Scientist: The target is a pentapeptide repeat-containing protein from Burkholderiales: MSSQLIILAHDMWRKGAGGAPAGLVGQADSFAYAGLDLDLAQFAGSAFAGTSFAATSFKQAGWSACQFTGCNFTQCDFSGISVTGCTFVNCSFSESQFNAARLSGSTFTGCTWTGLSFDGGSWSQVDVLDCRGHRVTASNLRGQQVNFTGSHFEELEFSNAVINS

The starting design is an 85-residue minibinder: DIEAEIRKEDLSDEELERLKKAMKRDREAMERLVERAFKKLGLGDPSPKSIRYLVDLLLAMMDDSPEGIANVREFARVIREALAD

Predicted complex (target, then binder):
């Protein structure tokens, strides 16, 4: 099964150009996507290596048990996304928003976060290890068991956040 | 011939650049190829308008950047696997 065509079919579905909603299970991907509407997309048990998404929407999407290695996400909208049991290794996230995102049981290792917002988010058992961040904001973020070991952030601005209380 | 180039494995960067140009030049061949792949994979029988949309989207992601060239390689692999007998 081809992950690329499944993902593009989802975009078609969202845009009224035919297609079908995507459910990726156990797929491998390394394509560079741009300008897609992947709202509501479900990725499960899949591996993304060197994949990139630019100017792409993932509102209310669901990612579970996925592995992302060396991936890039630029100008993406992750509002309301649910990320469970996922790992991100050496990934870059830039100029993106995770407003109202739910992150659980997930790990970011060696990632770069630039120009991100996490307003209204909920994090549970989230490891952010050896990451670097710049211009990262969050308002009303709630988190339990959140670990930032080895991470270094500049221009970090949290307001009304309750983390590890 | 776009399909003939796609069936080759281990394309060089020069071959990928030529393939990219051929795909952009002969859009009707791309449309037929993508339509066949969709049907072979059981993804439906998309309208001609839907196929044109897909081809436009694919070609836009195959720009002159290193990522765009890598997309040509990955597209060729996907099509090769989808059309394998």
């Amino acid at each position: 099964m081809s992950s690329q065509l499944i993902i593009l079919a989802h975009d078609m579905w969202r845009k009224g150009a035919g297609g079908a909603p995507a459910g990726l299970v156990g797929q491998a991907d390394s394509f560079a996507y741009a300008g897609l509407d992947l709202d509501l997309a479900q990725f499960a048990g899949s591996a993304f290596a060197g994949t990139s998404f630019a100017a792409t929407s993932f509102k209310q999407a669901g990612w579970s048990a996925c592995q992302f290695t060396g991936c890039n996400f630029t100008q993406c909208d992750f509002s309301g996304i649910s990320v469970t049991g996922c790992t991100f290794v050496n990934c870059s996230f830039s100029e993106s928003q995770f407003n109202a995102a739910r992150l659980s049981g997930s790990t970011f290792t060696g990632c770069t976060w630039t120009g991100l917002s996490f307003d209204g988010g909920s994090w549970s058992q989230v490891d952010v290890l050896d990451c670097r961040g710049h211009r990262v904001t969050a308002s009303n973020l709630r988190g339990q068991q959140v670990n930032f070991t080895g991470s270094h952030f500049e221009e970090l601005e949290f307001s009304n956040a309750v983390i590890n209380s | 011939d776009i399909e003939a180039e796609i069936r080759k494995e281990d394309l060089s960067d020069e071959e990928l650049e030529r393939l990219k140009k051929a795909m952009k030049r002969d859009r009707e061949a791309m449309e037929r190829l993508v339509e066949r792949a969709f049907k072979k994979l059981g993804l439906g029988d998309p309208s001609p308008k839907s196929i044109r949309y897909l081809v436009d989207l694919l070609l836009a992601m195959m720009d002159d950047s290193p990522e765009g060239i890598a997309n040509v390689r990955e597209f060729a692999r996907v099509i090769r696997e989808a059309l394998a007998d």

Where do they meet?

Colleague: Binder helices 3 to 5 cover a target helix bearing L5, L8 and M12, the following loop around A17, and a patch from F31 to L36. All structures and binding effects here are computed, and confirming them would take experiments.

Scientist: Call the running best the template. What about R7->E/M30->F, in helices 1 and 3, where neither residue steadily touches the target?

Colleague: That candidate ranks far better and becomes the template. Neither new residue makes steady contact, but binder L43 now meets target A9, and binder F75 meets target L5. The benefit may be indirect, through how the helices settle.

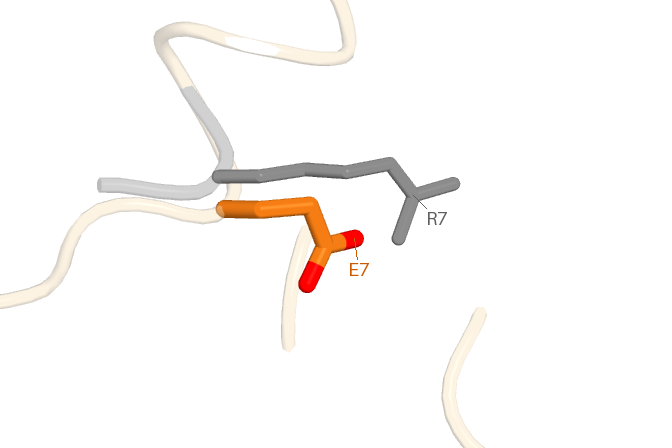
R7->E, with the old side chain gray and the new orange; target residues, otherwise blue, are too distant to appear. Throughout, dashed lines are the polar contacts of just the one model drawn; some don't hold up in repeat predictions, and the text doesn't count them.

Scientist: And E9->L/P46->D, two loop positions also lacking steady contact?

Colleague: This is expected to enhance affinity greatly, and both swaps stay. They remain off the interface, but binder L43 and D45 gain backbone-to-backbone hydrogen bonds with target A20 and G19, respectively. Removing proline may let the loop adjust, though neither swap is tested alone.

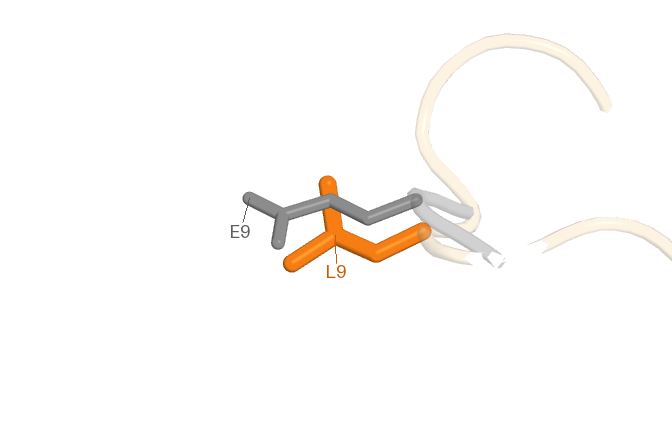
E9->L, with no target residue near enough to draw.

Scientist: In D45->T/N71->H, what do the old residues touch?

Colleague: D45 lies against target G18 and bonds to G19; N71 contacts target F31 and hydrogen-bonds to the A32 backbone. The candidate is a far poorer predicted binder, so the template stands. It has no reliable placement, perhaps because histidine cannot reproduce asparagine's bond.

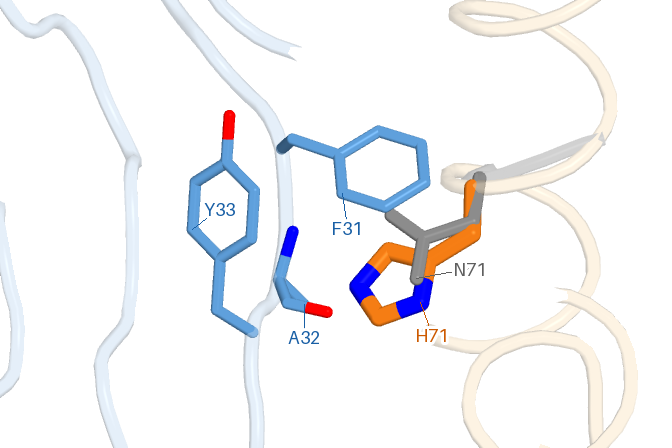
N71->H, overlaid on the template's pose beside target F31, A32 and Y33.

Scientist: What about D45->A/L57->V, changing that loop residue and the helix 4 leucine against target L8 and L36?

Colleague: It ranks far worse. A45 loses steady contact, V57 only grazes the target, and binder L43 loses its bond to target A20. Valine is probably too short, although the altered loop could matter as much.

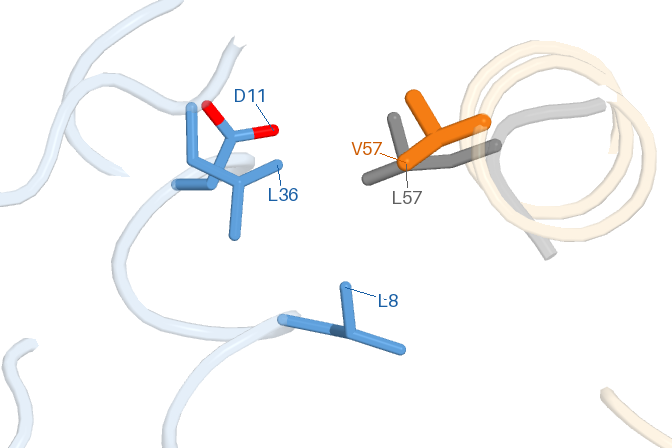
L57->V near target L8, D11 and L36.

Scientist: And G44->N/V78->N? The loop glycine brushes target G19 and A20, while V78 in helix 5 rests on target Q4 and L5.

Colleague: The pair is predicted to impair binding. N78 hydrogen-bonds to target S2 and the S3 backbone, but both backbone-to-backbone bonds with target G19 and A20 disappear. The new polar contacts apparently cannot compensate.

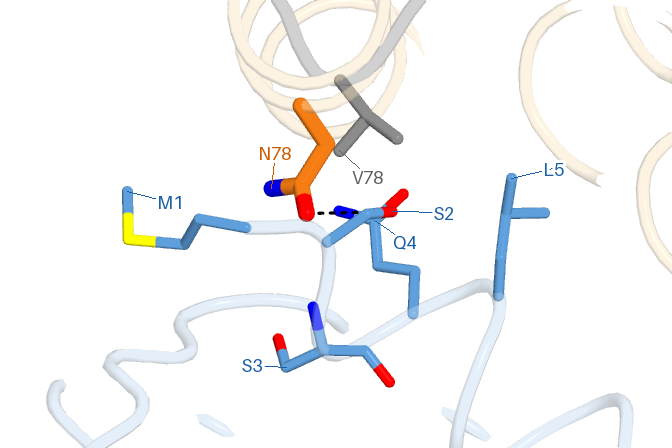
V78->N beside target residues M1 through L5.

Scientist: How does G44->R/E74->Y fare, replacing that glycine and the helix 5 glutamate against target F31?

Colleague: It ranks far worse, with no dependable bound arrangement. Both candidates replacing G44 suffer, suggesting the loop needs glycine's flexibility, but each carries another swap.

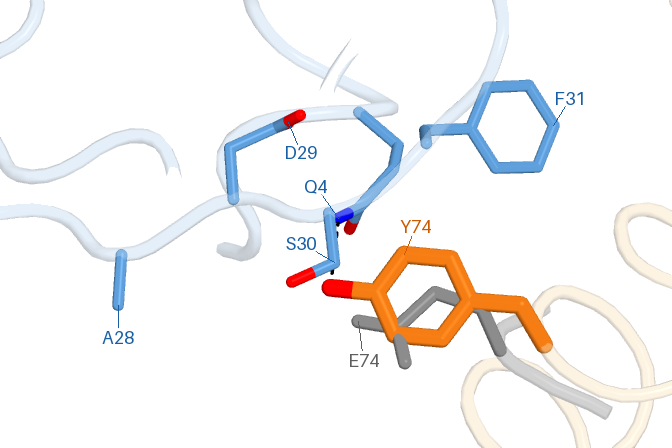
E74->Y with target Q4, S30 and F31.

Scientist: What of L41->F/E74->D? L41 in helix 3 touches target M1 and L5, and E74 still leans on target F31.

Colleague: This is a better predicted binder and the new template. F41 keeps those contacts and adds target S2. D74 retains target F31 and hydrogen-bonds to Q4, while binder E67 reaches target A32. The ring may cover more surface, and the shorter acid may suit Q4.

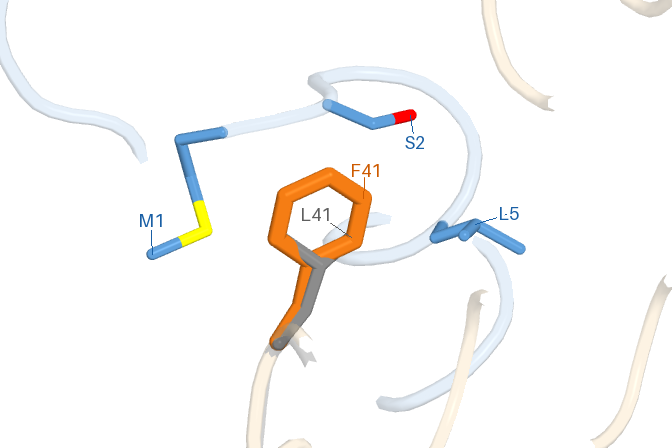
L41->F beside target M1, S2 and L5.

Scientist: In Y53->R/L57->F, what is being replaced?

Colleague: Y53 in helix 4 hydrogen-bonds to target D11 and K15 and lies against M12 and A17; binder L57 covers target L8 and L36. The swaps are expected to reduce affinity sharply, and no trustworthy pose emerges. Arginine might repel target K15, and phenylalanine might crowd the leucine's space.

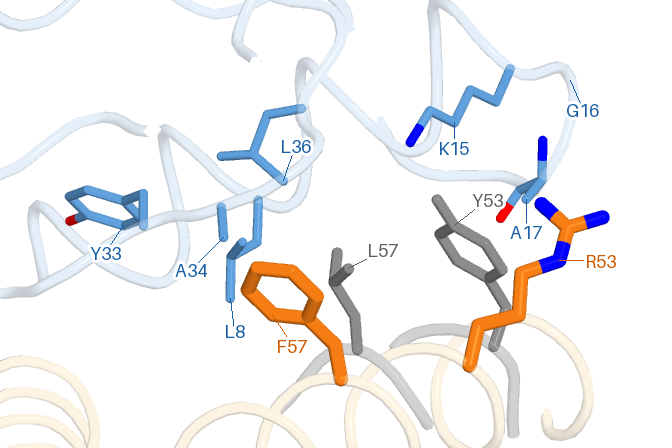
Y53->R/L57->F, overlaid on the template's pose near target L8, K15, A17 and L36.

Scientist: And A37->E/E67->A? A37 in helix 3 skims target L5, and E67 in helix 5 touches target A32.

Colleague: The candidate ranks far worse and cannot be placed reliably. Such modest contacts do not readily explain so large a drop.

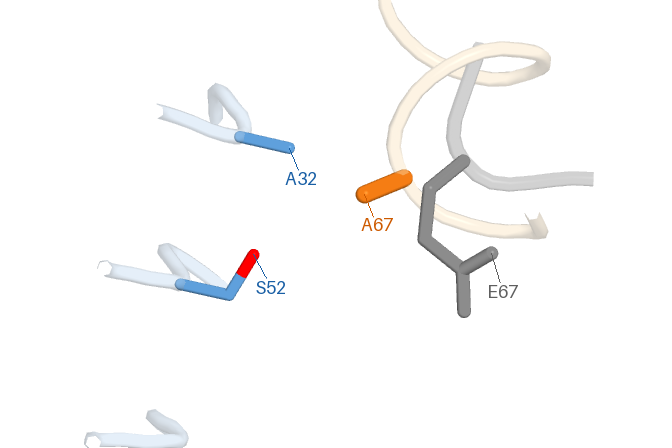
E67->A near target A32 and S52.

Scientist: Consider L57->R/N71->F, changing the leucine on target L8 and L36 and the asparagine bonded to target A32.

Colleague: Predicted binding is greatly impaired. R57 trades its packing for a hydrogen bond to the target A34 backbone, and F71 touches target Q4 instead of F31 and A32. Binder M61 and E67 also lose contact with that patch. One new bond probably cannot replace so much close fit.

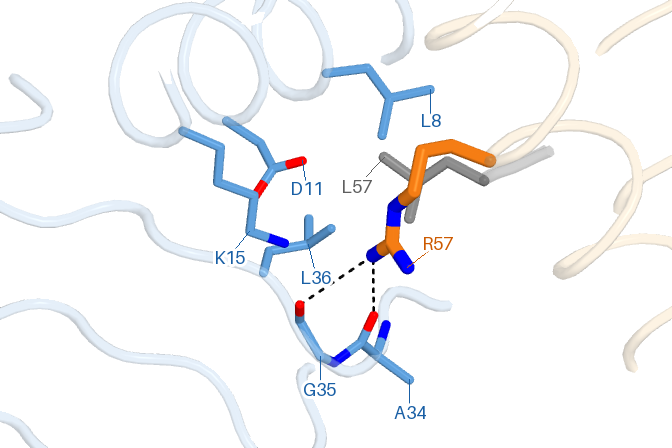
L57->R among target L8, D11, A34 and L36.

Scientist: What about N71->F/D74->V? Both old residues touch target F31, and they bond to target A32 and Q4, respectively.

Colleague: That makes a far poorer predicted binder, with its position uncertain. Neither new side chain can form those hydrogen bonds, which suggests this patch needs polar partners as well as hydrophobic cover.

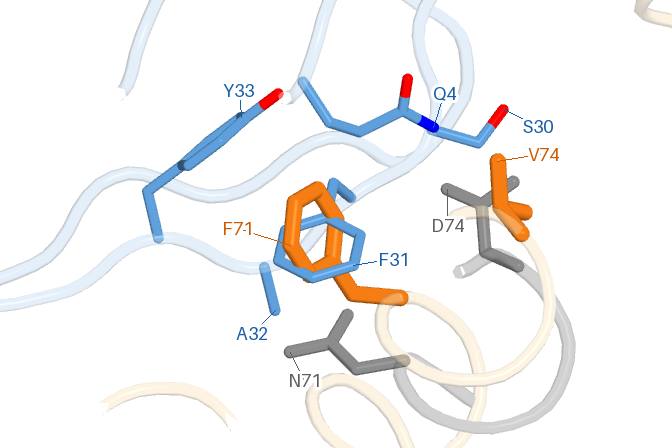
N71->F/D74->V, overlaid on the template's pose beside target Q4, F31 and A32.

Scientist: And D74->E/V78->I? D74 bonds to target Q4, while V78 now sits against target S2 and L5.

Colleague: It ranks worse. E74 bonds to target S30 instead, I78 touches target S2 and Q4, and neither I78 nor binder F75 holds target L5. An extra carbon at each position seems enough to redirect the contacts.

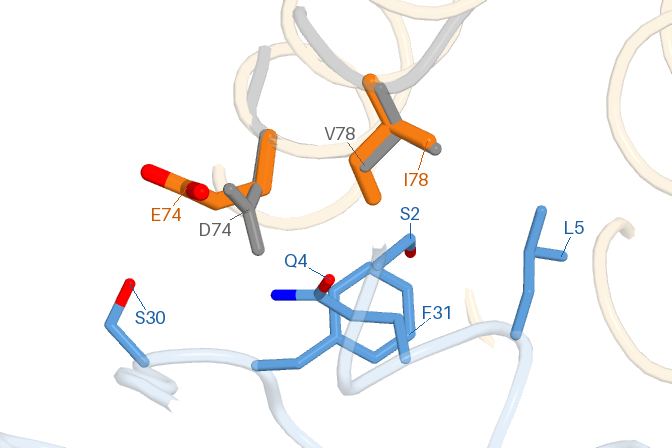
D74->E/V78->I with target S2, Q4, L5, S30 and F31.

Scientist: What happens with L57->D/F75->Y, where L57 meets target L8 and L36, and F75 in helix 5 meets target L5?

Colleague: Affinity is expected to be much reduced, and there is no convincing pose. Burying an acid against leucines is probably costly, and tyrosine's hydroxyl may add to the penalty.

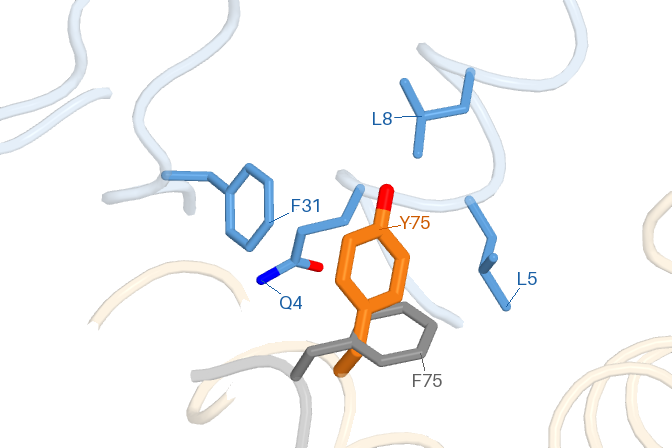
F75->Y, overlaid on the template's pose near target Q4, L5, L8 and F31.

Scientist: And L54->V/L58->K? Both helix 4 leucines contact target L8, and L54 also reaches target M12.

Colleague: This ranks far worse, leaving the binding geometry unresolved. Valine may open a gap, while lysine would bring charge into a hydrophobic cluster.

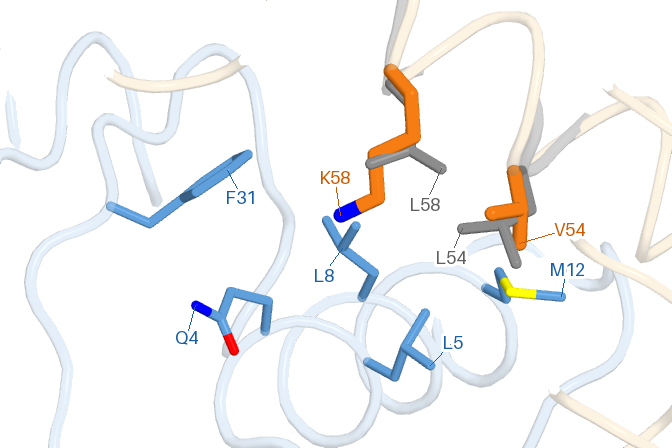
L54->V/L58->K, overlaid on the template's pose by target L5, L8 and M12.

Scientist: How about A37->Y/L58->N, at the alanine grazing target L5 and the leucine against target L8?

Colleague: It is predicted to impair binding severely, with no reliable complex. Both replacements of L58 are polar, so lost hydrophobic packing is a plausible shared cause, though the bulky tyrosine could also interfere.

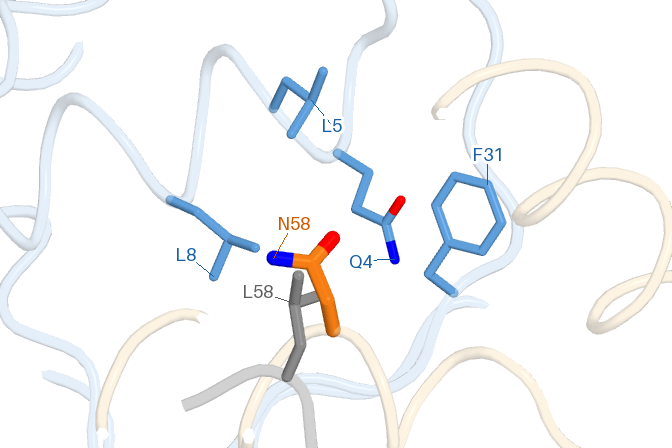
L58->N near target Q4, L5, L8 and F31.

Scientist: Which design ranks best overall?

Colleague: The template carrying R7->E/E9->L/M30->F/L41->F/P46->D/E74->D, a far better predicted binder than the start: DIEAEIEKLDLSDEELERLKKAMKRDREAFERLVERAFKKFGLGDDSPKSIRYLVDLLLAMMDDSPEGIANVRDFARVIREALAD

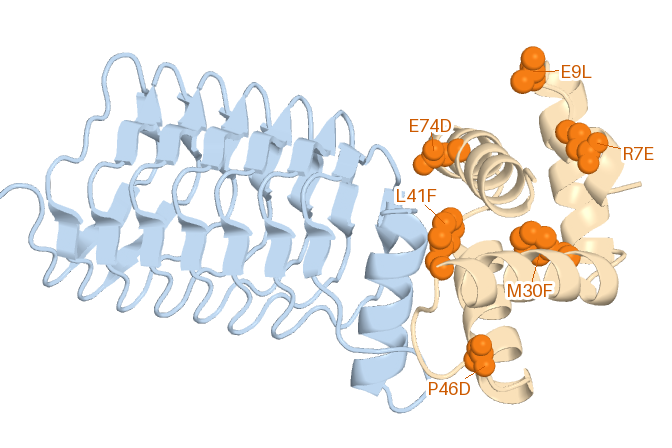
The final complex, with the target pale blue, the binder pale orange and side chains changed from the start as orange spheres.

Scientist: So what does this target want from a binder?

Colleague: The predictions favor hydrophobic cover for target L5, L8 and M12, supplied by binder leucines 54, 57 and 58 together with F38, F41, M61, F75 and V78. Around that core they favor well-placed hydrogen bonds: binder Y53 to target D11 and K15, binder N71 to the target A32 backbone, and a short acid at binder 74 to target Q4. They also favor a binder loop that pairs its backbone with target G19 and A20, as seen with G44 and D45 kept and P46 replaced.

They argue against shortening the core leucines or making them polar or charged, adding a side chain at binder 44, and putting rings at binder 71. Since the swaps come in pairs, each single-position preference remains an inference.